Student: The target is a NUDIX domain-containing protein from Frankiaceae: MFLLRWPASEARWVLELVRRPGEARWTLPGGHVKPDENPAQAVLRTVREETGYSAVLVAPPHQVPVPAGFGIGRQKAIQVPWWIVQEPVAGDRQPGPHIHVDYLYVGLIDVGCPVTRTGPRPVFRWVGVDDLPGLDLLDGTRLLATDILDRAAAGHLVPRPARSGRRDEPDPGRRPASRP

The starting binder is an antibody Fv: VH: QVQLTESGPGLVAPSQSLSITCTVSGFSLTDYDVHWVRQPPGKGLEWLVVIEDDGNTHYNSALKSRLSISKDNSKSQVFLKMNSLQTDDTAMYYCARENVQFYWGQGTTLTVSS VL: DIELTQSPATLSVTPGDSVSLSCRASQSIGIHLHWYQQKSHESPRLLIKYYTVLDSGIPSRFSGSGSGTDFTLSINSVETEDFGMYFCQQAADVPITFGGGTKLEIK

Backbone model:
Amino acid sequence: MFLLRWPASEARWVLELVRRPGEARWTLPGGHVKPDENPAQAVLRTVREETGYSAVLVAPPHQVPVPAGFGIGRQKAIQVPWWIVQEPVAGDRQPGPHIHVDYLYVGLIDVGCPVTRTGPRPVFRWVGVDDLPGLDLLDGTRLLATDILDRAAAGHLVPRPARSGRRDEPDPGRRPASRP
Amino acid sequence: QVQLTESGPGLVAPSQSLSITCTVSGFSLTDYDVHWVRQPPGKGLEWLVVIEDDGNTHYNSALKSRLSISKDNSKSQVFLKMNSLQTDDTAMYYCARENVQFYWGQGTTLTVSS
Amino acid sequence: DIELTQSPATLSVTPGDSVSLSCRASQSIGIHLHWYQQKSHESPRLLIKYYTVLDSGIPSRFSGSGSGTDFTLSINSVETEDFGMYFCQQAADVPITFGGGTKLEIK
């Protein structure tokens, strides 16, 4: 997830990057989709578990509106990601490469909660658009993060109202003390 | 659970100084900004100051000459000081944690009266 | 400093009425407007964040709309528990500022 914050004292958009234990490169917070959850649920859960933040998802530009009446039955539309990308899995000895499909969401920071975790903690950093060239990032991540921060600065982010009293995230809790 | 609790003197004479303490639990002061806001009786909310997670401070310019804020991260305490009190400083004083929304303390009443 | 002007100052209604409260900023504040309810002798309660997103546990009769400088809080079919003060807050820049409030009272 591209997790966005607006610190009023700096009056600029920033997003959170993570550097996981044993890694030199900065990446986006997130994690894997579990069985029995959709990608929107997974990104909200995994970002909360990793960073301690809940988030309000932001719709991609020009998202096709769901026709009136679609949500009356058992089917429900979920928030679409801004991008769906694929990357190969490294180091697999079996025939045929494995491909990871990543669902890339944009979210506005919401309530902080505690992270109950054992073992080494990730390092977190809030970065603005001017910080991105100096960081060890994948080129694709830098490009997309730059695009999102530029769109935010232009006032093009539209918050999603909460669905009919239901949210895809559990109750908030305390943040870990190790946050950057 | 997040809690903020204000404690102060209650009644202070004009021209004296105020010291109010905000004691926090359920979060770390190294992770969150804390604000002070006051509300005179029957009136609106007035923002006073913020102390950020990194210790940087920003003051309401109209009150800056009379205000100071500090914190002790290890004691989970934020301290507000205000000098040269006047009767129009009578208000409810709140501390609040910011992330997007304010988590408000219960407030402490200050009355400035001779 | 960013000034927030709320109108009306007082709104007298009967339960079941639908109402709209206005908040106007002296300059564009983007999406960084929040709405609070405050009842007598209580701390403010967050209703709406990012001008349109209901906070968790807030009834769906509350809604927020607007753009950059002009924002509206709407209550569809006012209930007796909705009477009290309503404040808007901007968090786009320091100093953080609040509107003067709208009192929602029983007619």

Where do they meet?

Tutor: H: and L: mark the heavy and light chains, each numbered sequentially, and unprefixed residues are the target's. The site includes Arg5, Val56, Leu108 and Ile109 in strands, and Trp6, Ala8, Ser9, Trp13, Tyr53, Asp110 and Pro159 in loops. Every structure and outcome here reflects a prediction of the interface, not a laboratory measurement.

Student: What does L:Val53→Ala/L:Ile96→Arg do?

Tutor: L:Val53 in CDR-L2 rests on Val56, and L:Ile96 in CDR-L3 grazes Ala8. The variant is computed to be strongly unfavorable against the start. Both contacts persist, but the pose shifts and H:His58 leaves Ser9. Either the smaller side chain or the added charge could be responsible.

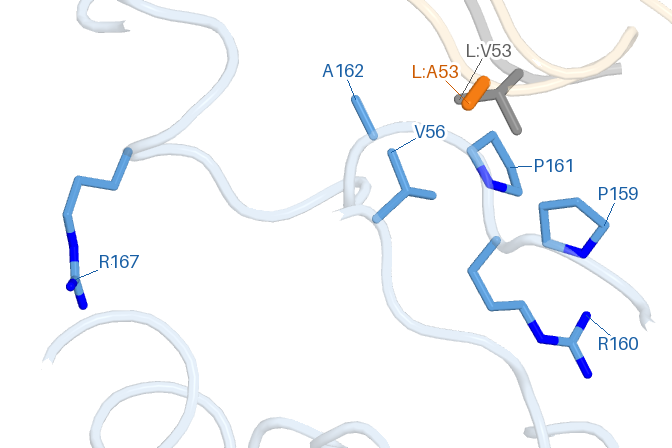
L:Val53→Ala is shown near Val56 and Pro159, with the old side chain gray, the new one orange and target residues blue. These views use one predicted model apiece and draw its polar contacts as dashes; only those that persist from model to model count as bonds in the text.

Student: And L:Ile31→Pro/L:Tyr50→Trp?

Tutor: L:Ile31 in CDR-L1 lies against Trp13, Leu108 and Pro159. L:Tyr50 in CDR-L2 touches Val56, Leu108 and Pro159 and hydrogen-bonds to the Ile109 backbone. This pair is computed to be very unfavorable. Proline only brushes Trp13, tryptophan loses the hydrogen bond, and L:Tyr51 and L:Thr52 leave Pro159. A close hydrophobic fit seems disrupted.

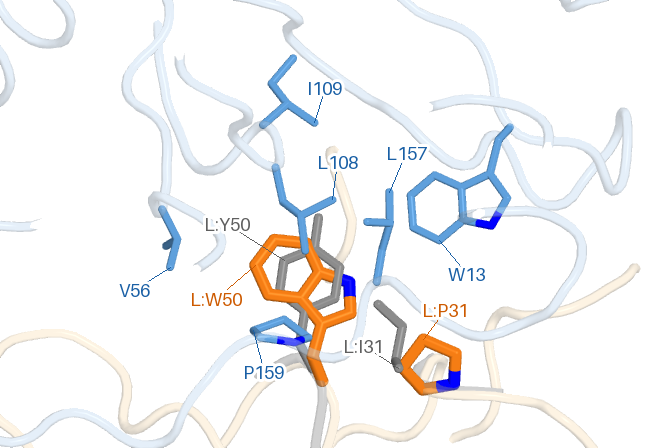
L:Ile31→Pro/L:Tyr50→Trp is shown with Trp13, Leu108, Ile109 and Pro159.

Student: What about L:Leu54→Ser/L:Ala91→Ile?

Tutor: L:Leu54 in CDR-L2 skims Ala162 and Arg167, while L:Ala91 in CDR-L3 skims Trp6 and Ala8. The result is computed to be unfavorable. Serine loses Arg167, although the L:Ile91 backbone bonds to Trp6 and the heavy chain gains hydrogen bonds to Tyr53 and Ser9. The contacts don't explain the decline.

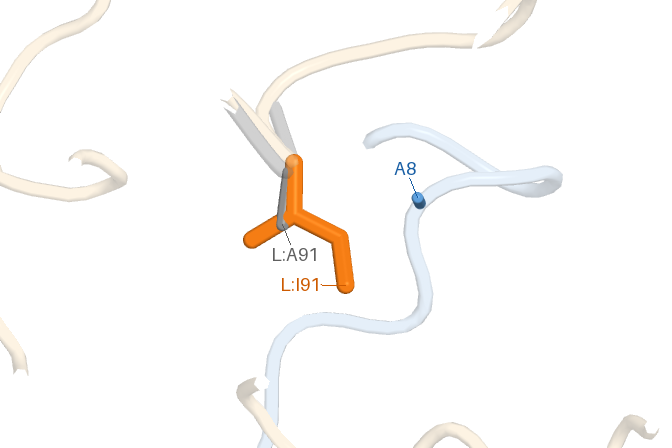
L:Ala91→Ile appears beside Ala8.

Student: How does H:Asp33→Leu/L:Ala92→Ser fare?

Tutor: H:Asp33 in CDR-H1 forms a salt bridge with Arg5, and the backbone of L:Ala92 in CDR-L3 hydrogen-bonds to Trp6. The change is computed to be about neutral. Serine keeps that bond and leucine hardly reaches Arg5, suggesting the salt bridge is dispensable.

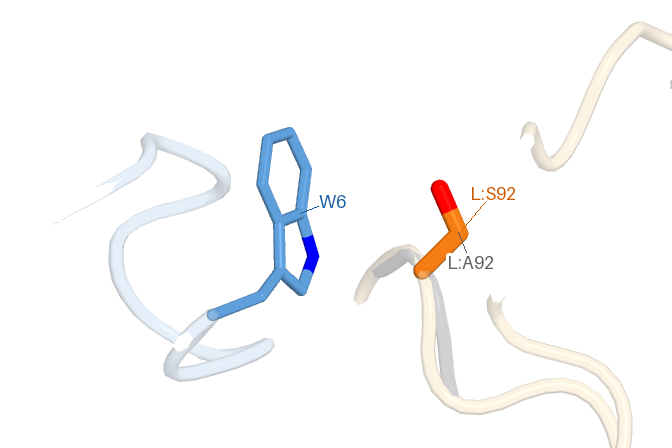
L:Ala92→Ser appears beside Trp6.

Student: And H:Val100→Pro/L:Ala92→Ser?

Tutor: H:Val100 in CDR-H3 sits on Ile109, and L:Ala92 has its Trp6 bond. This one is computed to be strongly unfavorable, and no reliable pose emerges. Since the serine was tolerated before, suspicion falls on proline, which may distort the loop.

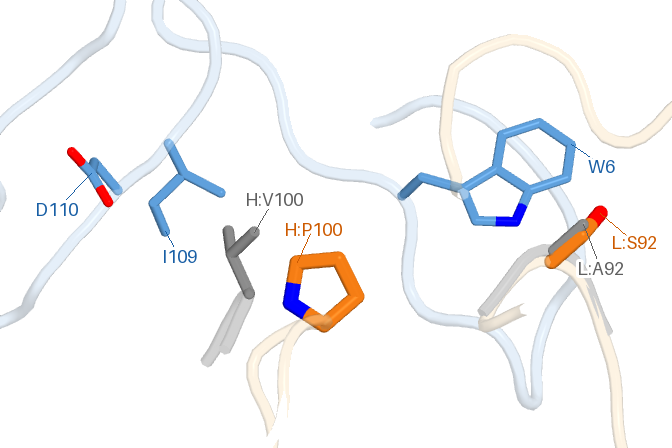
H:Val100→Pro/L:Ala92→Ser is laid onto the earlier design's pose, near Trp6, Ile109 and Asp110.

Student: What of H:Asp33→Leu/L:Ala92→Leu?

Tutor: The old partners are again Arg5 and Trp6. The pair is computed to be very unfavorable, with the binder's placement uncertain. It differs from the neutral variant only by leucine instead of serine at L:92, which implicates that leucine in this setting without revealing why.

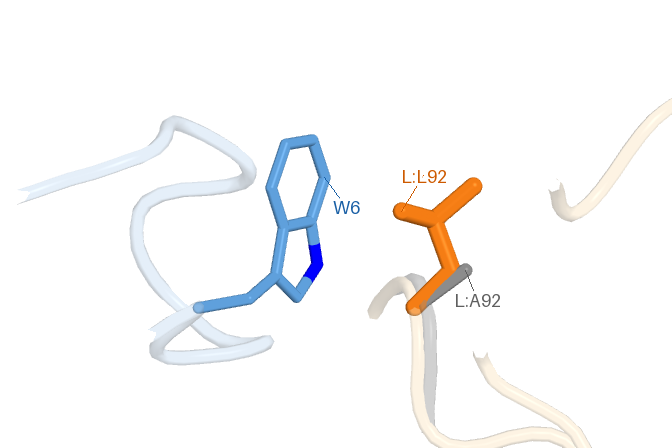
L:Ala92→Leu is drawn with Trp6.

Student: What happens with L:Lys49→Arg/L:Tyr50→Phe?

Tutor: Framework residue L:Lys49 makes a salt bridge with Asp110, beside the bond from L:Tyr50 to Ile109. These substitutions are computed to be strongly unfavorable. Arginine keeps the bridge and phenylalanine the packing, but the hydrogen bond disappears and the pose moves. The missing hydroxyl is a likely cause, though arginine may contribute.

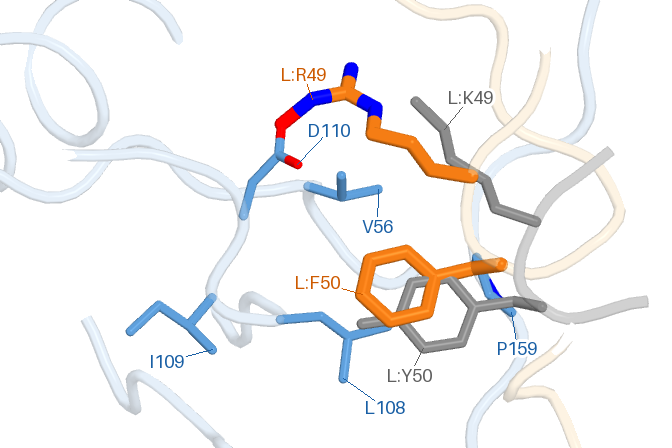
L:Lys49→Arg/L:Tyr50→Phe is shown with Leu108, Ile109, Asp110 and Pro159.

Student: And L:Ala92→Phe/L:Asp93→Ser?

Tutor: L:Ala92 meets Trp6 through its backbone, and L:Asp93 lightly touches Ala8 and Ala11. The variant is computed to be favorable and replaces the start as the running best. Phenylalanine keeps the bond and also lies against Trp6, while serine grazes Ala8. Aromatic packing plausibly helps, but so might removing the charge.

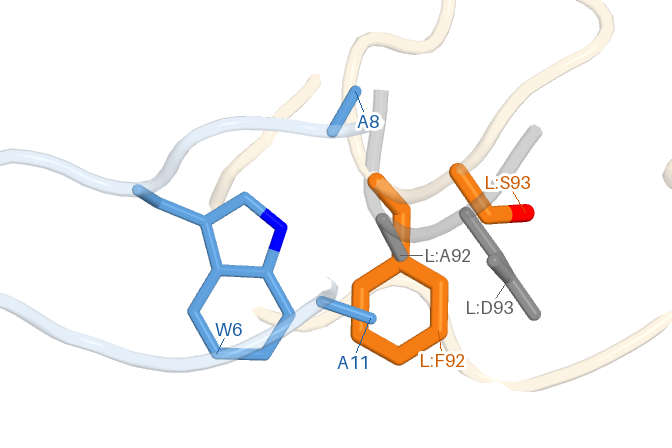
L:Ala92→Phe/L:Asp93→Ser is shown with Trp6, Ala8 and Ala11.

Student: From there, what does H:Tyr32→Phe/H:Val100→Phe/L:Ser93→Phe do?

Tutor: H:Tyr32 in CDR-H1 rests on Tyr53, H:Val100 rests on Ile109, and L:Ser93 brushes Ala8. The trio is computed to be very unfavorable. H:Phe32 keeps Tyr53, H:Phe100 spreads across Arg5, Trp6 and Ile109, and L:Phe93 reaches Ala11. The pose shifts, perhaps to accommodate excess bulk.

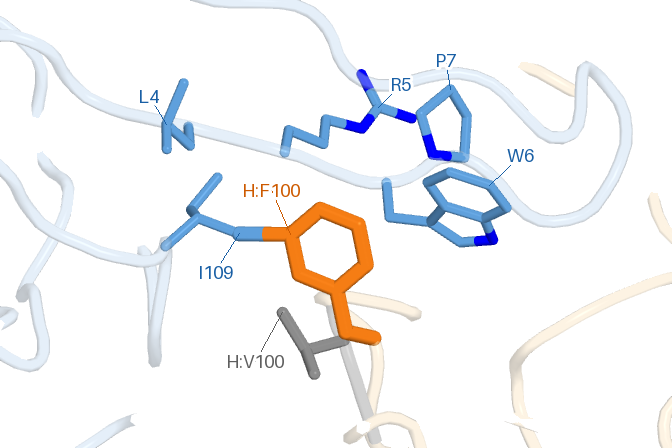
H:Val100→Phe appears among Arg5, Trp6 and Ile109.

Student: How about H:Phe27→Arg/H:Glu98→Leu/L:Val53→Leu?

Tutor: H:Phe27 in CDR-H1 and H:Glu98 in CDR-H3 have no consistent target partner, while L:Val53 touches Val56 and Pro159. This set is computed to be strongly unfavorable. There is no dependable pose to interpret, though the heavy-chain residues might support their loops' shapes.

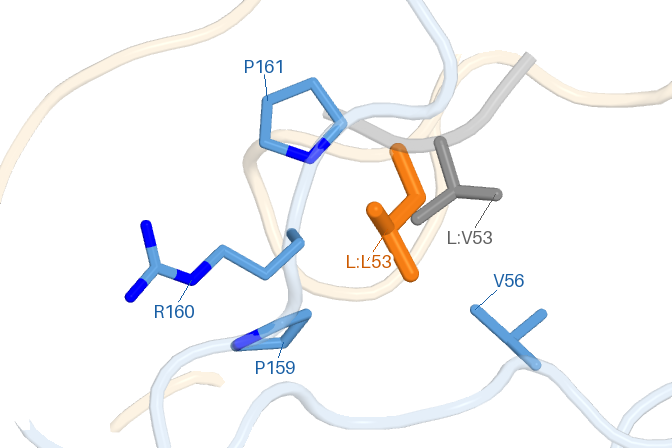
L:Val53→Leu is drawn near Val56 and Pro159.

Student: And H:Asn99→Lys/L:Phe92→Val?

Tutor: H:Asn99 in CDR-H3 hydrogen-bonds to the Asp110 backbone, and L:Phe92 leans on Trp6. The outcome is computed to be essentially unchanged, so neither is kept. Lysine bonds to Tyr53 and touches Ile109, but approaches the likewise positive Arg5. Valine retains only the backbone bond to Trp6. Gains and losses may cancel.

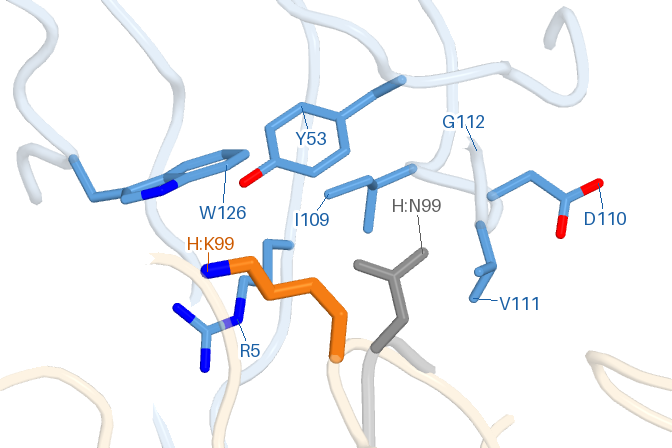
H:Asn99→Lys is shown with Arg5, Tyr53, Ile109 and Asp110.

Student: What follows from H:Asp33→Val/L:Tyr50→Thr/L:Tyr51→Asp?

Tutor: H:Asp33 now only grazes Arg5. Both tyrosines touch Pro159, and L:Tyr50 also holds Leu108 and the Ile109 backbone. The combination is computed to be very unfavorable. Threonine keeps just Pro159, the other new residues make no stable contact, and H:Asn99 and H:Gln101 lose their bonds to Asp110. Stripping the rings from this hydrophobic patch probably matters most.

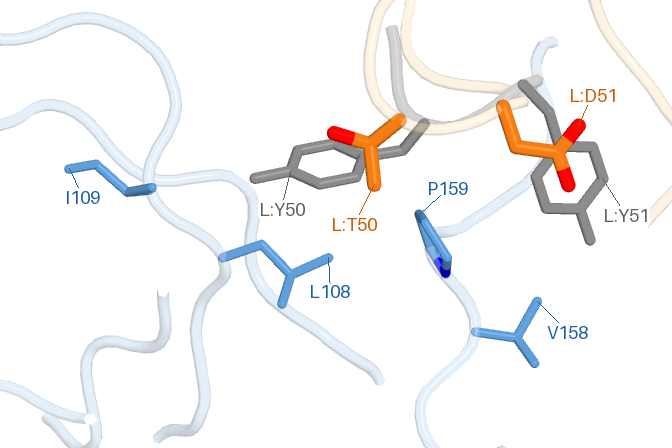
L:Tyr50→Thr/L:Tyr51→Asp appears with Leu108, Ile109 and Pro159.

Student: And H:Asn99→His/L:Ile31→Val/L:Ile96→Val?

Tutor: H:Asn99 bonds to Asp110, L:Ile31 spans Trp13, Leu108 and Pro159, and L:Ile96 skims Ala8. This variant is computed to be unfavorable. Histidine bonds to Arg5 and Tyr53 instead, L:Val31 reaches only Trp13, and L:Val96 loses touch. As with proline, reduced reach at L:31 may be costly.

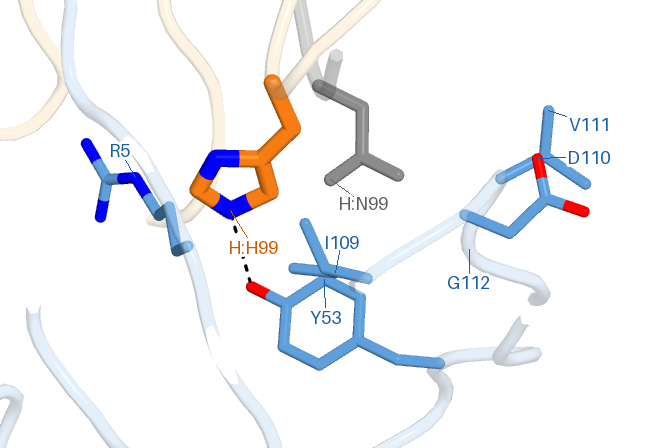
H:Asn99→His is drawn among Arg5, Tyr53, Ile109 and Asp110.

Student: What does H:Asp31→Gln/H:Tyr32→Pro do?

Tutor: Both CDR-H1 residues meet Tyr53, the aspartate only faintly. The pair is computed to be roughly neutral, leaving the running best in place. Glutamine bonds to the Thr51 backbone and touches Pro114, possibly offsetting proline's lack of contact.

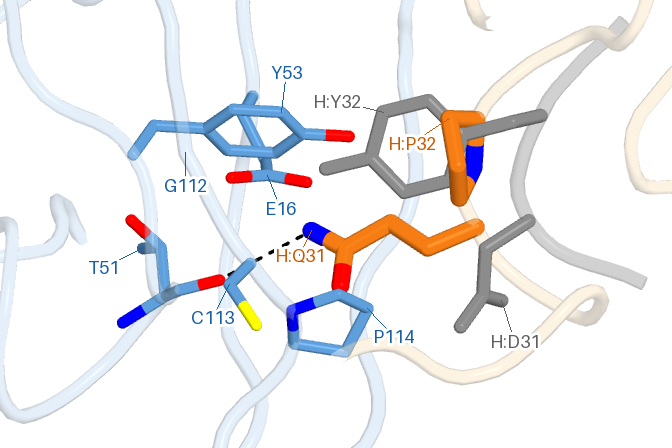
H:Asp31→Gln/H:Tyr32→Pro is shown near Thr51, Tyr53 and Pro114.

Student: How about H:Asp33→Tyr/H:Val100→Ala/L:Val94→Ile?

Tutor: H:Asp33 brushes Arg5, H:Val100 sits on Ile109, and L:Val94 in CDR-L3 covers Ala8 and Ser9. Together the substitutions are computed to be favorable, and all enter the running best. Tyrosine lies against Arg5, while alanine and isoleucine keep the old partners. In a shifted pose, H:Val2 meets Pro114, H:Asp31 forms a salt bridge with Arg121, and H:Gln101 trades its Asp110 bond for the Val111 backbone. The smaller alanine may let the heavy chain settle, but no substitution can be credited alone.

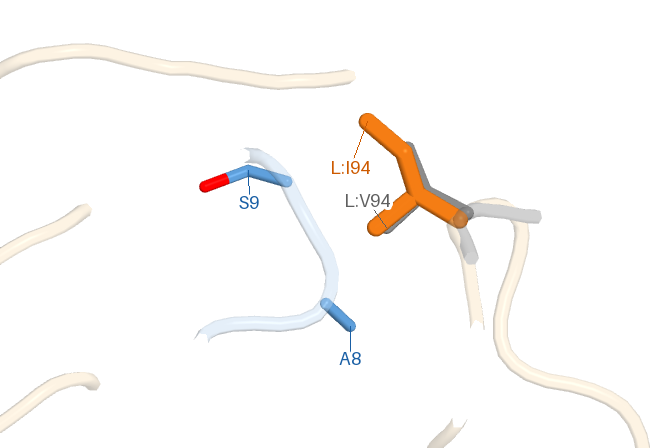
L:Val94→Ile appears beside Ala8 and Ser9.

Student: And H:Glu52→Leu/L:Tyr51→Ala/L:Ala91→Thr?

Tutor: H:Glu52 in CDR-H2 hydrogen-bonds to Ser9, L:Tyr51 rests on Pro159, and L:Ala91 grazes Trp6 and Ala8. The result is computed to be unfavorable. Leucine loses the bond, alanine loses Pro159, and threonine's contacts stay faint. The pose moves, L:Ile31 leaves Trp13 and Leu108, and H:Gln101 loses its Val111 bond. The tyrosine may brace the neighboring packing.

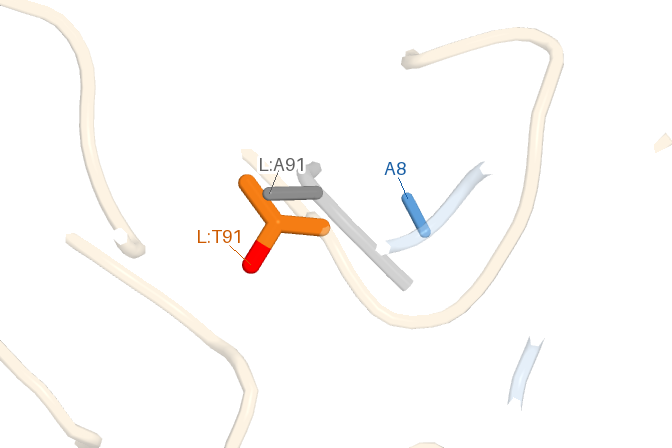
L:Ala91→Thr is drawn beside Ala8.

Student: What about H:Glu52→Leu/L:His32→Leu/L:Ala91→Thr?

Tutor: H:Glu52 and L:Ala91 start as before, and L:His32 in CDR-L1 lies against Trp6 and Trp13. This variant is computed to be about neutral and is not kept. L:Leu32 holds both tryptophans. The bonds to Ser9 and Val111 go, while the H:Asn99 backbone gains one to Arg5. The shared substitutions thus look tolerable, pointing to L:Tyr51→Ala as the previous problem, unless L:Leu32 compensates here.

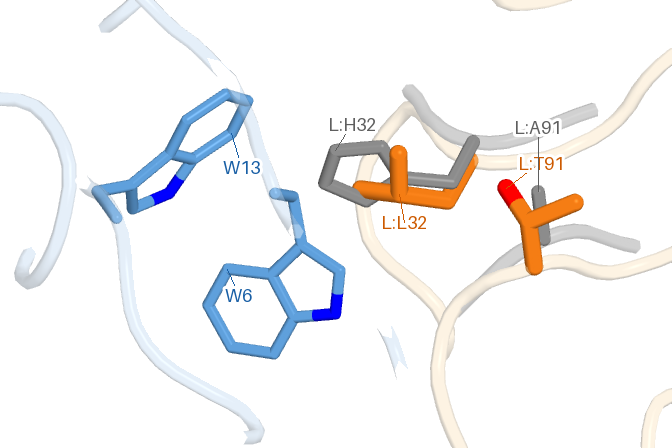
L:His32→Leu/L:Ala91→Thr is shown with Trp6 and Trp13.

Student: Which design is best overall?

Tutor: The one carrying H:Asp33→Tyr/H:Val100→Ala/L:Ala92→Phe/L:Asp93→Ser/L:Val94→Ile, which is computed to be far more favorable than the start: VH: QVQLTESGPGLVAPSQSLSITCTVSGFSLTDYYVHWVRQPPGKGLEWLVVIEDDGNTHYNSALKSRLSISKDNSKSQVFLKMNSLQTDDTAMYYCARENAQFYWGQGTTLTVSS VL: DIELTQSPATLSVTPGDSVSLSCRASQSIGIHLHWYQQKSHESPRLLIKYYTVLDSGIPSRFSGSGSGTDFTLSINSVETEDFGMYFCQQAFSIPITFGGGTKLEIK

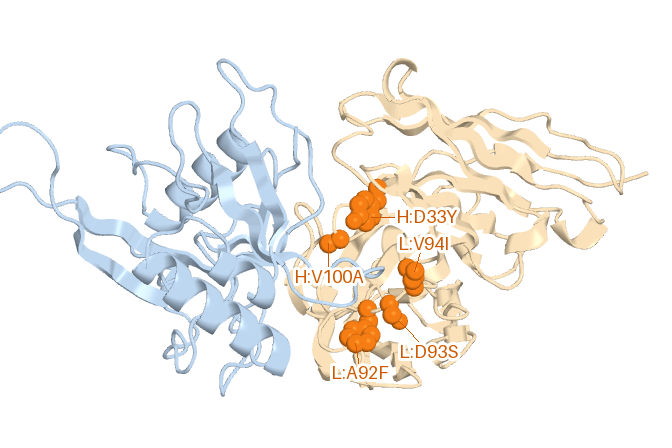
The whole final complex is shown with the target pale blue, the binder pale orange and side chains differing from the start as orange spheres.

Student: So what does this target want from a binder?

Tutor: The predictions favor hydrophobic cover over Trp13, Leu108 and Pro159, from isoleucine at L:31 and tyrosines at L:50 and L:51. L:Tyr50 also bonds to the Ile109 backbone, beside a positive L:49 paired with Asp110. As parts of combinations, they favor an aromatic L:92 against Trp6, tyrosine at H:33 against Arg5, a small H:100 on Ile109 and isoleucine at L:94 over Ala8 and Ser9. The Arg5 salt bridge and the Ser9 hydrogen bond appear negotiable.

They disfavor variants that shorten L:Ile31, replace either CDR-L2 tyrosine, put leucine at L:92, or put proline or phenylalanine at H:100, even where new contacts appear.